Researcher: The target is an Mth938-like domain-containing protein from Alphaproteobacteria: MSLDITPLVSDGRLMISSYGDGRFTVNDRKVEGSILLYENRVEPWTATEASEITLDSIQPLLNVAENYDILIIGYGELSKMPPKDIRLAAKEKGLVLEWMNSGAAARTFTVLQTEDRRTLAAIIAV

The starting nanobody, numbered sequentially, is: QVQLQESGGGLVQPGGSLRLSCAASGTTIRIIVMGWYRQAPGKERELVASIDDRGNTNYAESVEGRFTISRDNVKNTLYLQMNSLKPEDTAMYYCRDFTHQSWGQGTQVTVSS

Computed backbone of the complex, before any changes:
């Protein structure tokens, strides 16, 4: 699969139909690596493991937070707690932070999209 | 509409055990992500444990090895088995549906001699 350097923009809601082997399928397009999902876009995310989840890495999501209610972070396979600065930043922006493994994050994001919930996501590829 | 009702809290001595239950209605817990949070007086709610729709679990470092999250898909009930309880585990414990962002009303756990 070739990586599309232009963000995927959809006429409808973003939906994750599959994940695994280091990639996702979003609206029938395969995307390699970790992803950010916002404003009907899919963009590459720099984090490849939970320790790389930083406030700076999710800044594009925080910049548009006023139009959203929920922030899902998929931390890969194993993690214990969300970083304090991320928890506080989400709270300041009025976002409900949901912190879960990446598989659960992909499935939860899609459920919330089918329910028309205003949801941001950052998901590490697994 | 998702409704979550916790039970099983109470007063227990240090080293004791409790099992919390969370009965869910308005959703099928088999297909959602759920978990337990707790809130001690004067502190924010903190994640204790979570379980996803595939059975994968995650635990706060402070409870790992002592607490076990599980669910019964037939009874549509989430559980938290709490062993080797410490005074610092004293808190209101809340069941949460992560998928739909629903909270229960909470059940009090008090660990004191």
């Amino acid at each position: 699969m070739s990586l599309d350097i232009t963000p995927l923009v959809s006429d409808g809601r973003l939906m994750i139909s599959s994940y695994g082997d280091g990639r996702f399928t979003v609206n029938d397009r395969k995307v390699e690596g970790s992803i950010l999902l916002y404003e009907n876009r899919v963009e590459p995310w720099t984090a490849t493991e939970a320790s790389e989840i930083t406030l700076d890495s999710i800044q594009p999501l925080l910049n548009v937070a006023e139009n959203y209610d929920i922030l899902i972070i998929g931390y890969g396979e194993l993690s214990k707690m969300p970083p304090k600065d991320i928890r506080l930043a989400a709270k300041e922006k009025g976002l409900v932070l949901e912190w879960m493994n990446s598989g659960a994050a992909a499935r939860t994001f899609t459920v919330l999209q089918t329910e028309d919930r205003r949801t941001l996501a950052a998901i590490i590829a697994v | 509409q998702v409704q979550l009702q916790e039970s099983g809290g109470g007063l227990v001595q240090p080293g004791g055990s409790l099992r919390l239950s969370c009965a869910a209605s308005g959703t099928t817990i088999r297909i959602i992500v759920m978990g337990w949070y707790r809130q001690a007086p004067g502190k924010e709610r903190e994640l204790v444990a979570s379980i996803d729709d595939r059975g994968n679990t995650n635990y706060a470092e402070s409870v790992e090895g002592r607490f076990t999250i599980s669910r019964d898909n037939v009874k549509n009930t989430l559980y938290l088995q709490m062993n080797s309880l410490k005074p610092e585990d004293t808190a209101m414990y809340y069941c949460r549906d992560f998928t739909h962002q629903s909270w229960g009303q909470g059940t009090q756990v008090t660990v004191s001699s």

Modeller: All structures and binding changes here are computed predictions, not measurements.

Researcher: The first mutant is V33T, D52Y and N58I. Binder V33 grazes target M100, A104 and T108, D52 hydrogen-bonds to target N101 and salt-bridges R107, and N58 bonds to the target's S79 backbone. Does it outperform the starting design?

Modeller: No, it is predicted to underperform, and no reliable complex emerges. Losing the aspartate opposite target R107 may hurt, though any of the replacements could be responsible.

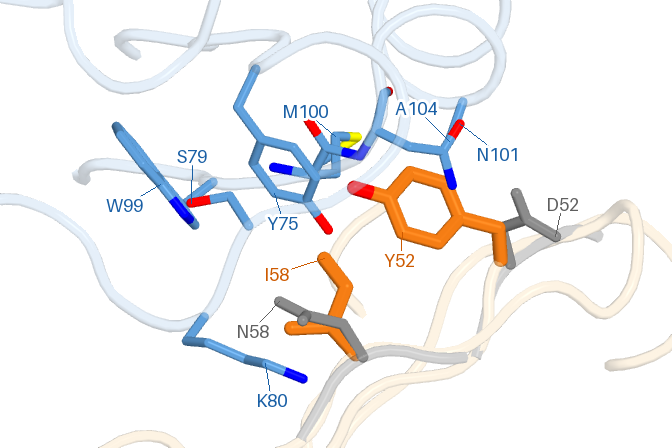
D52Y and N58I, overlaid on the starting pose near target S79 and N101, with old side chains gray, new ones orange and target residues blue. These views use one predicted model apiece and draw its polar contacts as dashes; only those that persist from model to model count as bonds in the text.

Researcher: Next come N56H, R96Y and Q101T. Binder N56 has no stable partner, R96 salt-bridges target E98, and Q101 hydrogen-bonds to that glutamate while resting against target I70. Will the target be bound less tightly?

Modeller: Yes, less tightly in the prediction, with the placement uncertain. Both partners of target E98 change together, possibly leaving its charge poorly satisfied.

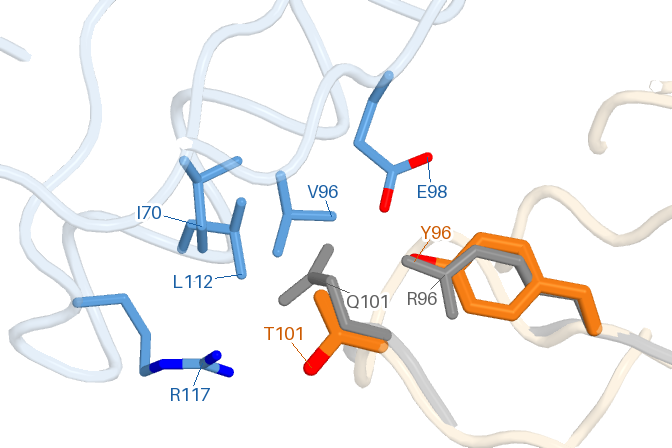
Q101T and R96Y, overlaid on the starting pose near target I70 and E98.

Researcher: How would you classify D53E with Y59R: enhancing, neutral or detrimental? In CDR2, binder D53 forms a salt bridge with target R107, while Y59 has no lasting contact.

Modeller: Detrimental to predicted affinity, with no trustworthy pose. Glutamate preserves the charge, so either its extra length or the new arginine may be the problem.

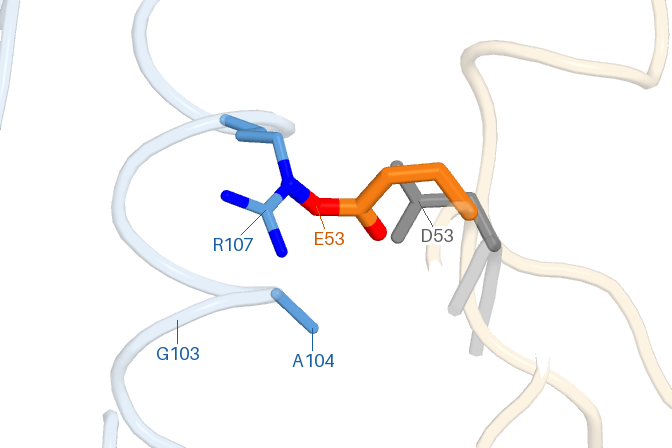
D53E beside target A104 and R107.

Researcher: D53Y, N58L and R96H replace the binder's polar partners for target R107, the S79 backbone and E98, respectively. Does this mutant bind better?

Modeller: No, it is expected to bind worse, and its docking is unresolved. Giving up both salt bridges together may be too costly.

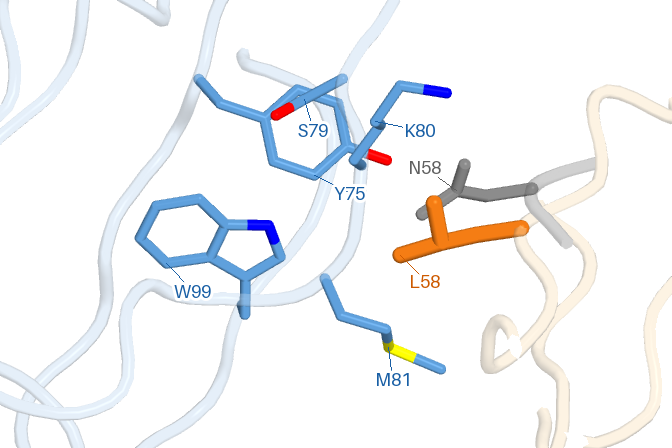
N58L near target Y75, S79 and M81.

Researcher: Binder R54 lies against target R107, positive beside positive, and N58 bonds to the target's S79 backbone. Do R54G and N58A loosen binding?

Modeller: Yes, modelled binding weakens, without a dependable pose. Any relief from repulsion may be outweighed by lost contacts or a floppier CDR2. The starting design remains the current lead.

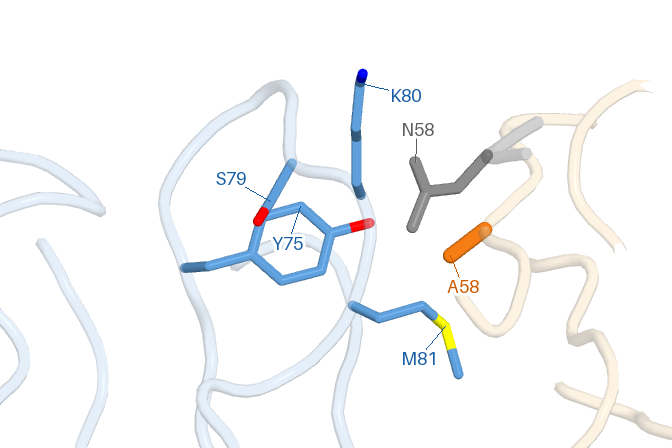
N58A near target Y75, S79 and M81.

Researcher: Now Y59T and R96H. Binder Y59 has no regular partner, and R96, in CDR3, pairs with target E98. What is the effect on affinity?

Modeller: Enhancing, by prediction, so this becomes the current lead. H96 hydrogen-bonds to target E98 and T59 brushes target M81. Binder A60 settles against M81 too, and Q101 reaches target R117, while binder H100 loses its bond to target E115. A neutral hydrogen-bond donor seems sufficient at 96, although R96H also appeared in a losing mutant and its contribution isn't isolated.

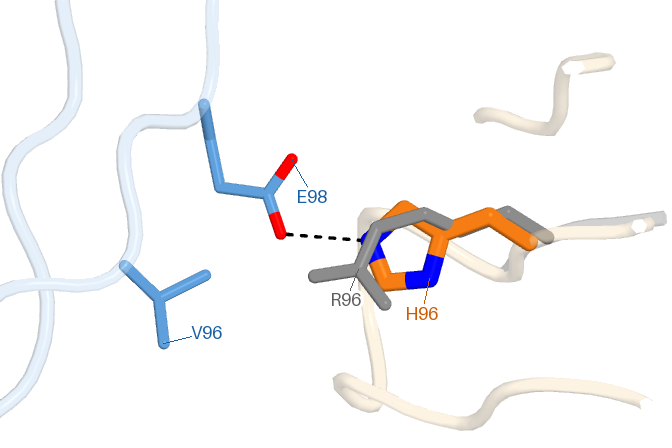
R96H beside target V96 and E98.

Researcher: Consider F98L and Q101E. Binder F98 lies across target E98 and M100; Q101 touches target I70 and R117 and hydrogen-bonds to E98. Does this beat the current lead?

Modeller: No, its predicted binding is far worse, with no credible arrangement. A new negative charge could repel target E98, and leucine offers less surface than the aromatic ring.

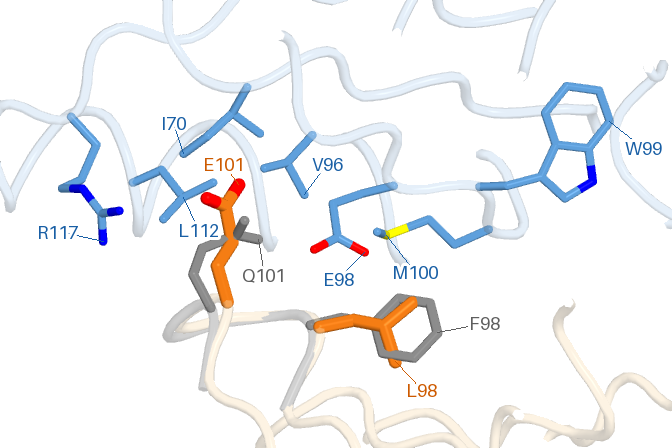
Q101E and F98L, overlaid on the lead's pose near target E98, M100 and R117.

Researcher: Next are R54G, H96R and H100Y. Binder R54 leans on target R107, H96 bonds to target E98, and H100 skims target E115 and R117. Is the target held less tightly?

Modeller: Yes, much less tightly, the model suggests, and it cannot place the binder with confidence. Arginine at 96 was compatible with the starting pose, so the other replacements are suspects, particularly R54G, which has lost before.

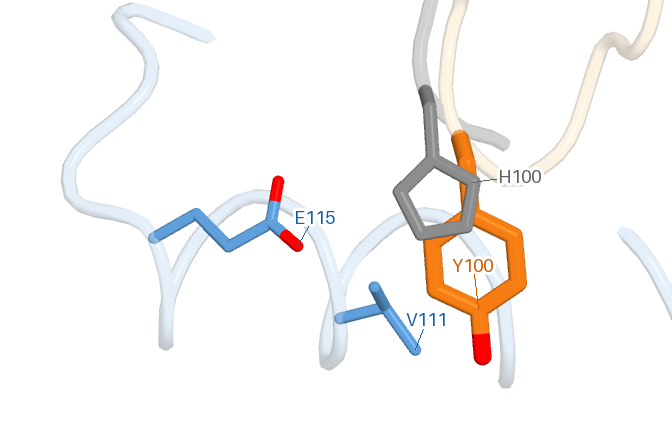
H100Y near target V111 and E115.

Researcher: How do you rate H96Y with F98K? Both original binder residues contact target E98, and the phenylalanine also covers target M100.

Modeller: Strongly detrimental in the prediction, leaving the pose undetermined. Lysine could complement the glutamate but probably covers the methionine poorly, and tyrosine may crowd the site.

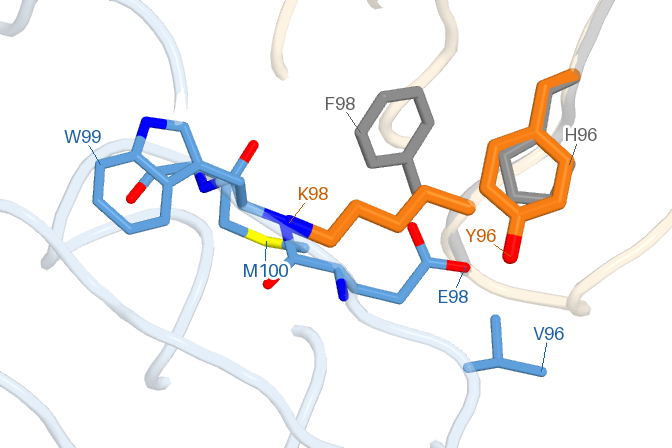
F98K and H96Y, overlaid on the lead's pose near target E98 and M100.

Researcher: D53Q and Q101K alter the binder's salt bridge to target R107 and its contacts with target I70, E98 and R117. Does this mutant come out ahead?

Modeller: No, it is predicted to fall far behind, with no convincing complex. Plausibly, glutamine forfeits the attraction to target R107, while lysine brings positive charge near target R117.

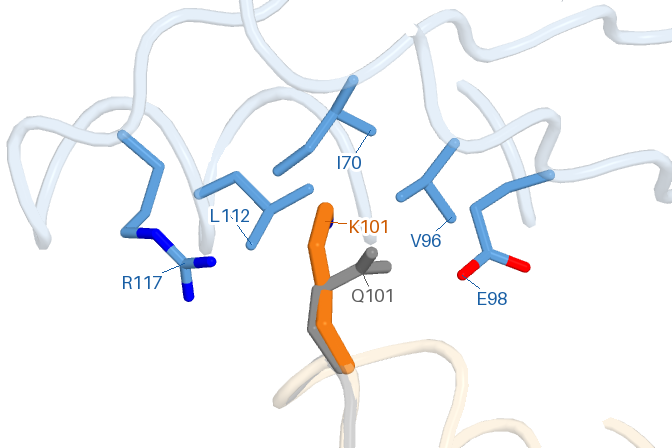
Q101K, overlaid on the lead's pose near target I70, E98 and R117.

Researcher: Now R30S, N58L and T99I. Binder R30, in CDR1, has no persistent contact. In the current lead, N58 hydrogen-bonds to target Y75 and touches M81, and T99 sits against target V111. Will binding weaken?

Modeller: No, it is predicted to be much tighter, and all three replacements carry forward. S30 stays unengaged, while L58 nestles against target Y75, S79 and M81. I99 covers target T108 and V111, and its backbone hydrogen-bonds to target R117. Binder Q101 now bonds to R117 as well and touches target V96. Better nonpolar coverage of the target's helix is a likely contributor, though no replacement is isolated and N58L previously appeared in a loser.

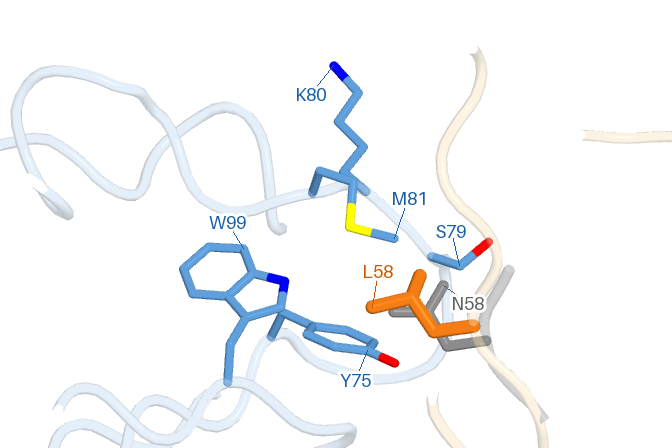
N58L beside target Y75, S79 and M81.

Researcher: Binder N56 and D97 only graze target N101 and E98, respectively. Are N56G and D97G enhancing, neutral or detrimental?

Modeller: Severely detrimental to computed affinity. Neither glycine keeps a stable contact, and binder Q101 loses its bond to target R117, although I99 reaches target L112. Those changes hardly explain the size of the drop; the glycines may loosen the loops that position other residues.

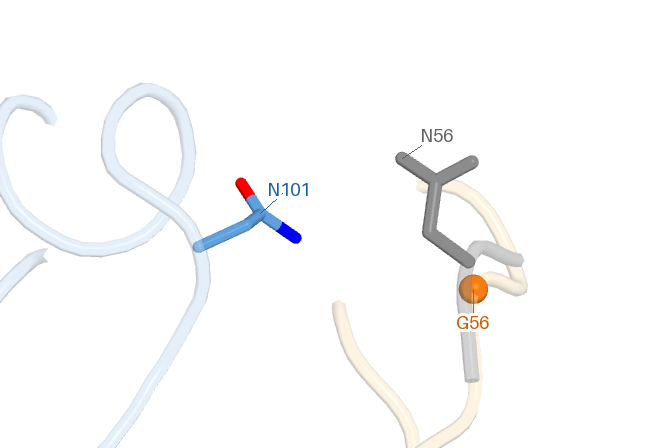
N56G near target N101.

Researcher: What about D53R and L58I? Binder D53 pairs with target R107, and L58 rests against target Y75, S79 and M81. Does this outperform the current lead?

Modeller: No, it is expected to do far worse, and no pose is reliable. Turning an attraction to target R107 into a repulsion is the likeliest cause, though isoleucine's different branching could contribute.

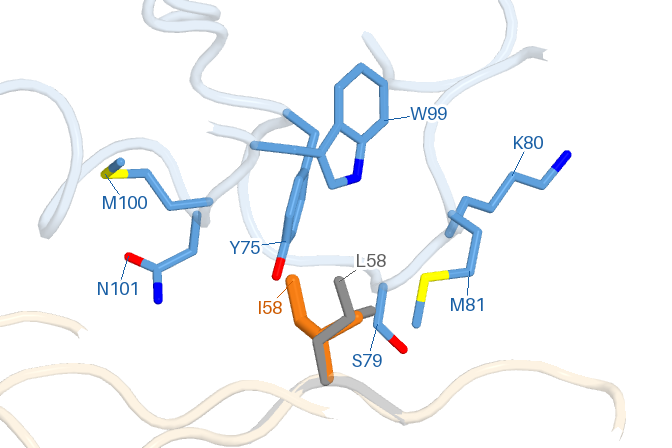
L58I, overlaid on the lead's pose near target Y75, S79 and M81.

Researcher: Take V33D and F98R. Binder V33 lightly touches target M100, A104 and T108, and F98 covers target E98 and M100. Is the grip weaker?

Modeller: Yes, far weaker as modelled. R98 salt-bridges target E98 and bonds to the target's W99 backbone, but leaves M100, while D33 brushes target M100, N101 and A104. Binder R54 swaps target R107 for a salt bridge with E77, and binder A60 loses target M81. The new ion pairs apparently cannot compensate for putting charges on a largely nonpolar patch.

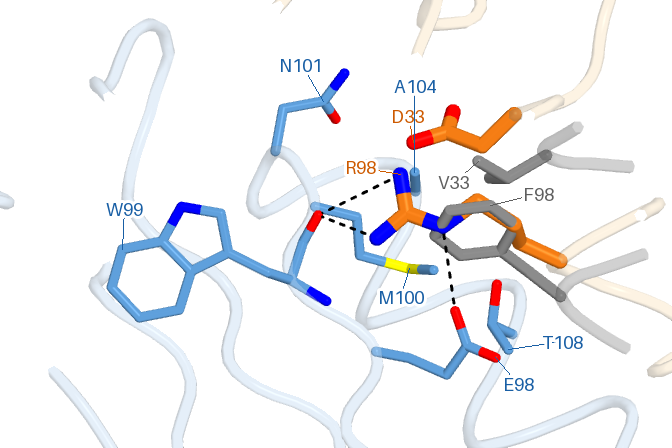
F98R and V33D near target E98, M100 and A104.

Researcher: Next are D52E, F98H and I99V. Binder D52 engages target N101 and R107, F98 lies over target E98 and M100, and I99 contacts target T108, V111 and R117. How would you classify this mutant?

Modeller: Highly detrimental by prediction, and the pose shifts. E52 bonds to target Y75 and N101 but abandons R107. H98 bonds to target E98 but leaves M100. V99 keeps target T108 and V111 without the backbone bond to R117. Even conservative replacements seem able to pull these anchors out of register.

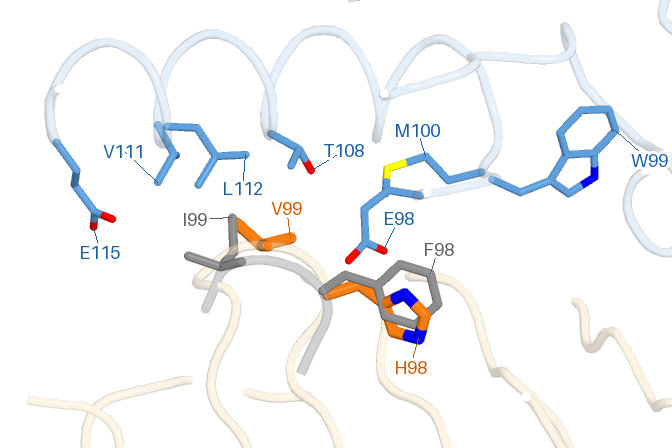
I99V and F98H near target E98, M100, T108 and V111.

Researcher: F98L and I99V change the binder residues covering target E98 and M100, and target T108 and V111, while keeping both nonpolar. Does this bind better than the current lead?

Modeller: No, predicted binding is much worse. Both smaller side chains still touch those residues, but the hydrogen bonds to target R117 from the binder's residue 99 backbone and Q101 disappear, as does Q101's contact with target V96. The extra bulk probably helps seat CDR3 where those bonds can form.

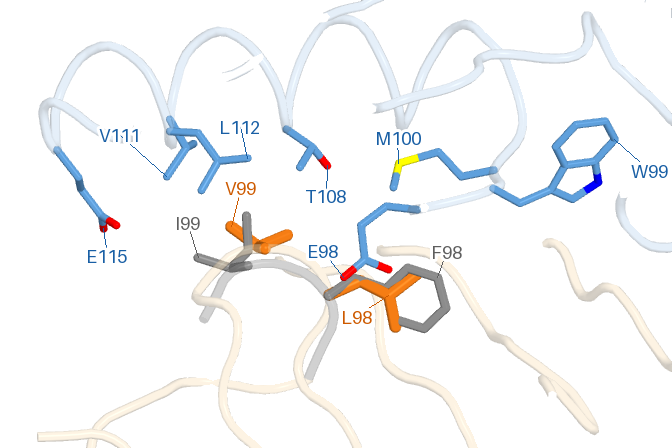
I99V and F98L near target E98, M100, T108 and V111.

Researcher: Now L58A and T59Y. Binder L58 lies against target Y75, S79 and M81, and T59 just reaches M81. Will the target be bound less tightly?

Modeller: No, more tightly according to the prediction, so this becomes the current lead. A58 only skims target Y75 and S79, and Y59 brushes M81. Binder H96 and Q101 now nestle against target E98. The local contacts don't explain the gain; a smaller residue at 58 may let CDR3 settle closer, although alanine there also appeared in an earlier loser.

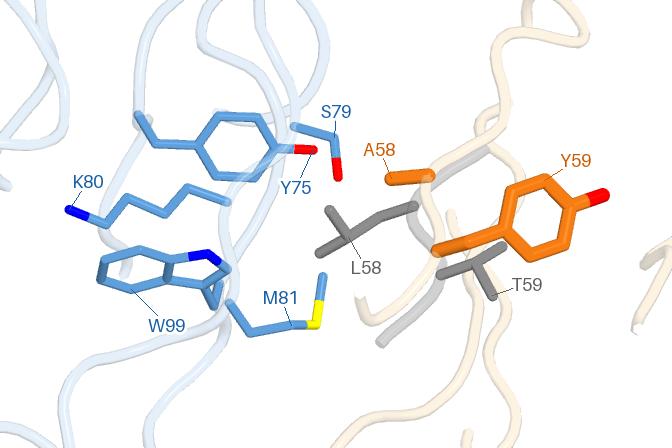
L58A and T59Y near target Y75, S79 and M81.

Researcher: Which design is best overall?

Modeller: That last mutant, carrying R30S, N58A, R96H and T99I, with Y59 restored. It is predicted to bind far better than the start, with a confidently modelled interface: QVQLQESGGGLVQPGGSLRLSCAASGTTISIIVMGWYRQAPGKERELVASIDDRGNTAYAESVEGRFTISRDNVKNTLYLQMNSLKPEDTAMYYCHDFIHQSWGQGTQVTVSS

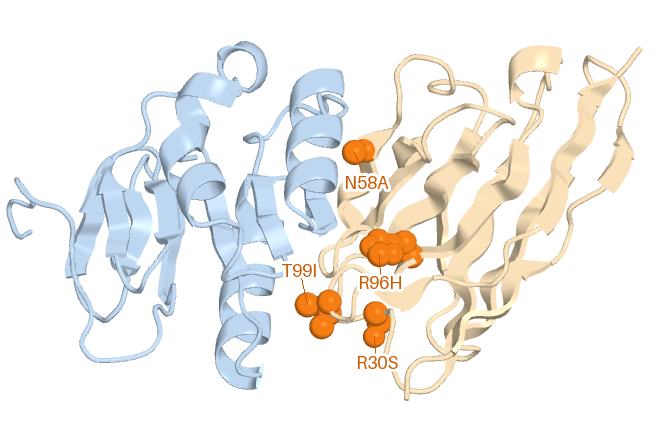
The final complex, with the target pale blue, the binder pale orange and side chains that differ from the start as orange spheres.

Researcher: What does this target want from a binder?

Modeller: The predictions favor a CDR3 with nonpolar bulk flanked by neutral hydrogen bonders. Binder F98 covers target E98 and M100, and I99 covers target T108 and V111 while its backbone bonds to R117. Binder H96 and Q101 both bond to target E98, with Q101 also engaging target I70, V96 and R117.

In CDR2, they favor short acidic side chains at 52 and 53 facing target R107, with D52 also bonding to target N101. Binder R54 seems worth keeping despite the like charge, and position 58 can be small. From the binder's framework, E44 pairs with target R87, while L47 and A60 cover target M81, though none of these three was varied.

The changes to avoid, judging only from combined replacements, are substituting either of those CDR2 aspartates, shrinking or charging F98, shortening I99, charging positions 33 or 101, and introducing loop glycines. Extra salt bridges alone do not promise better predicted binding.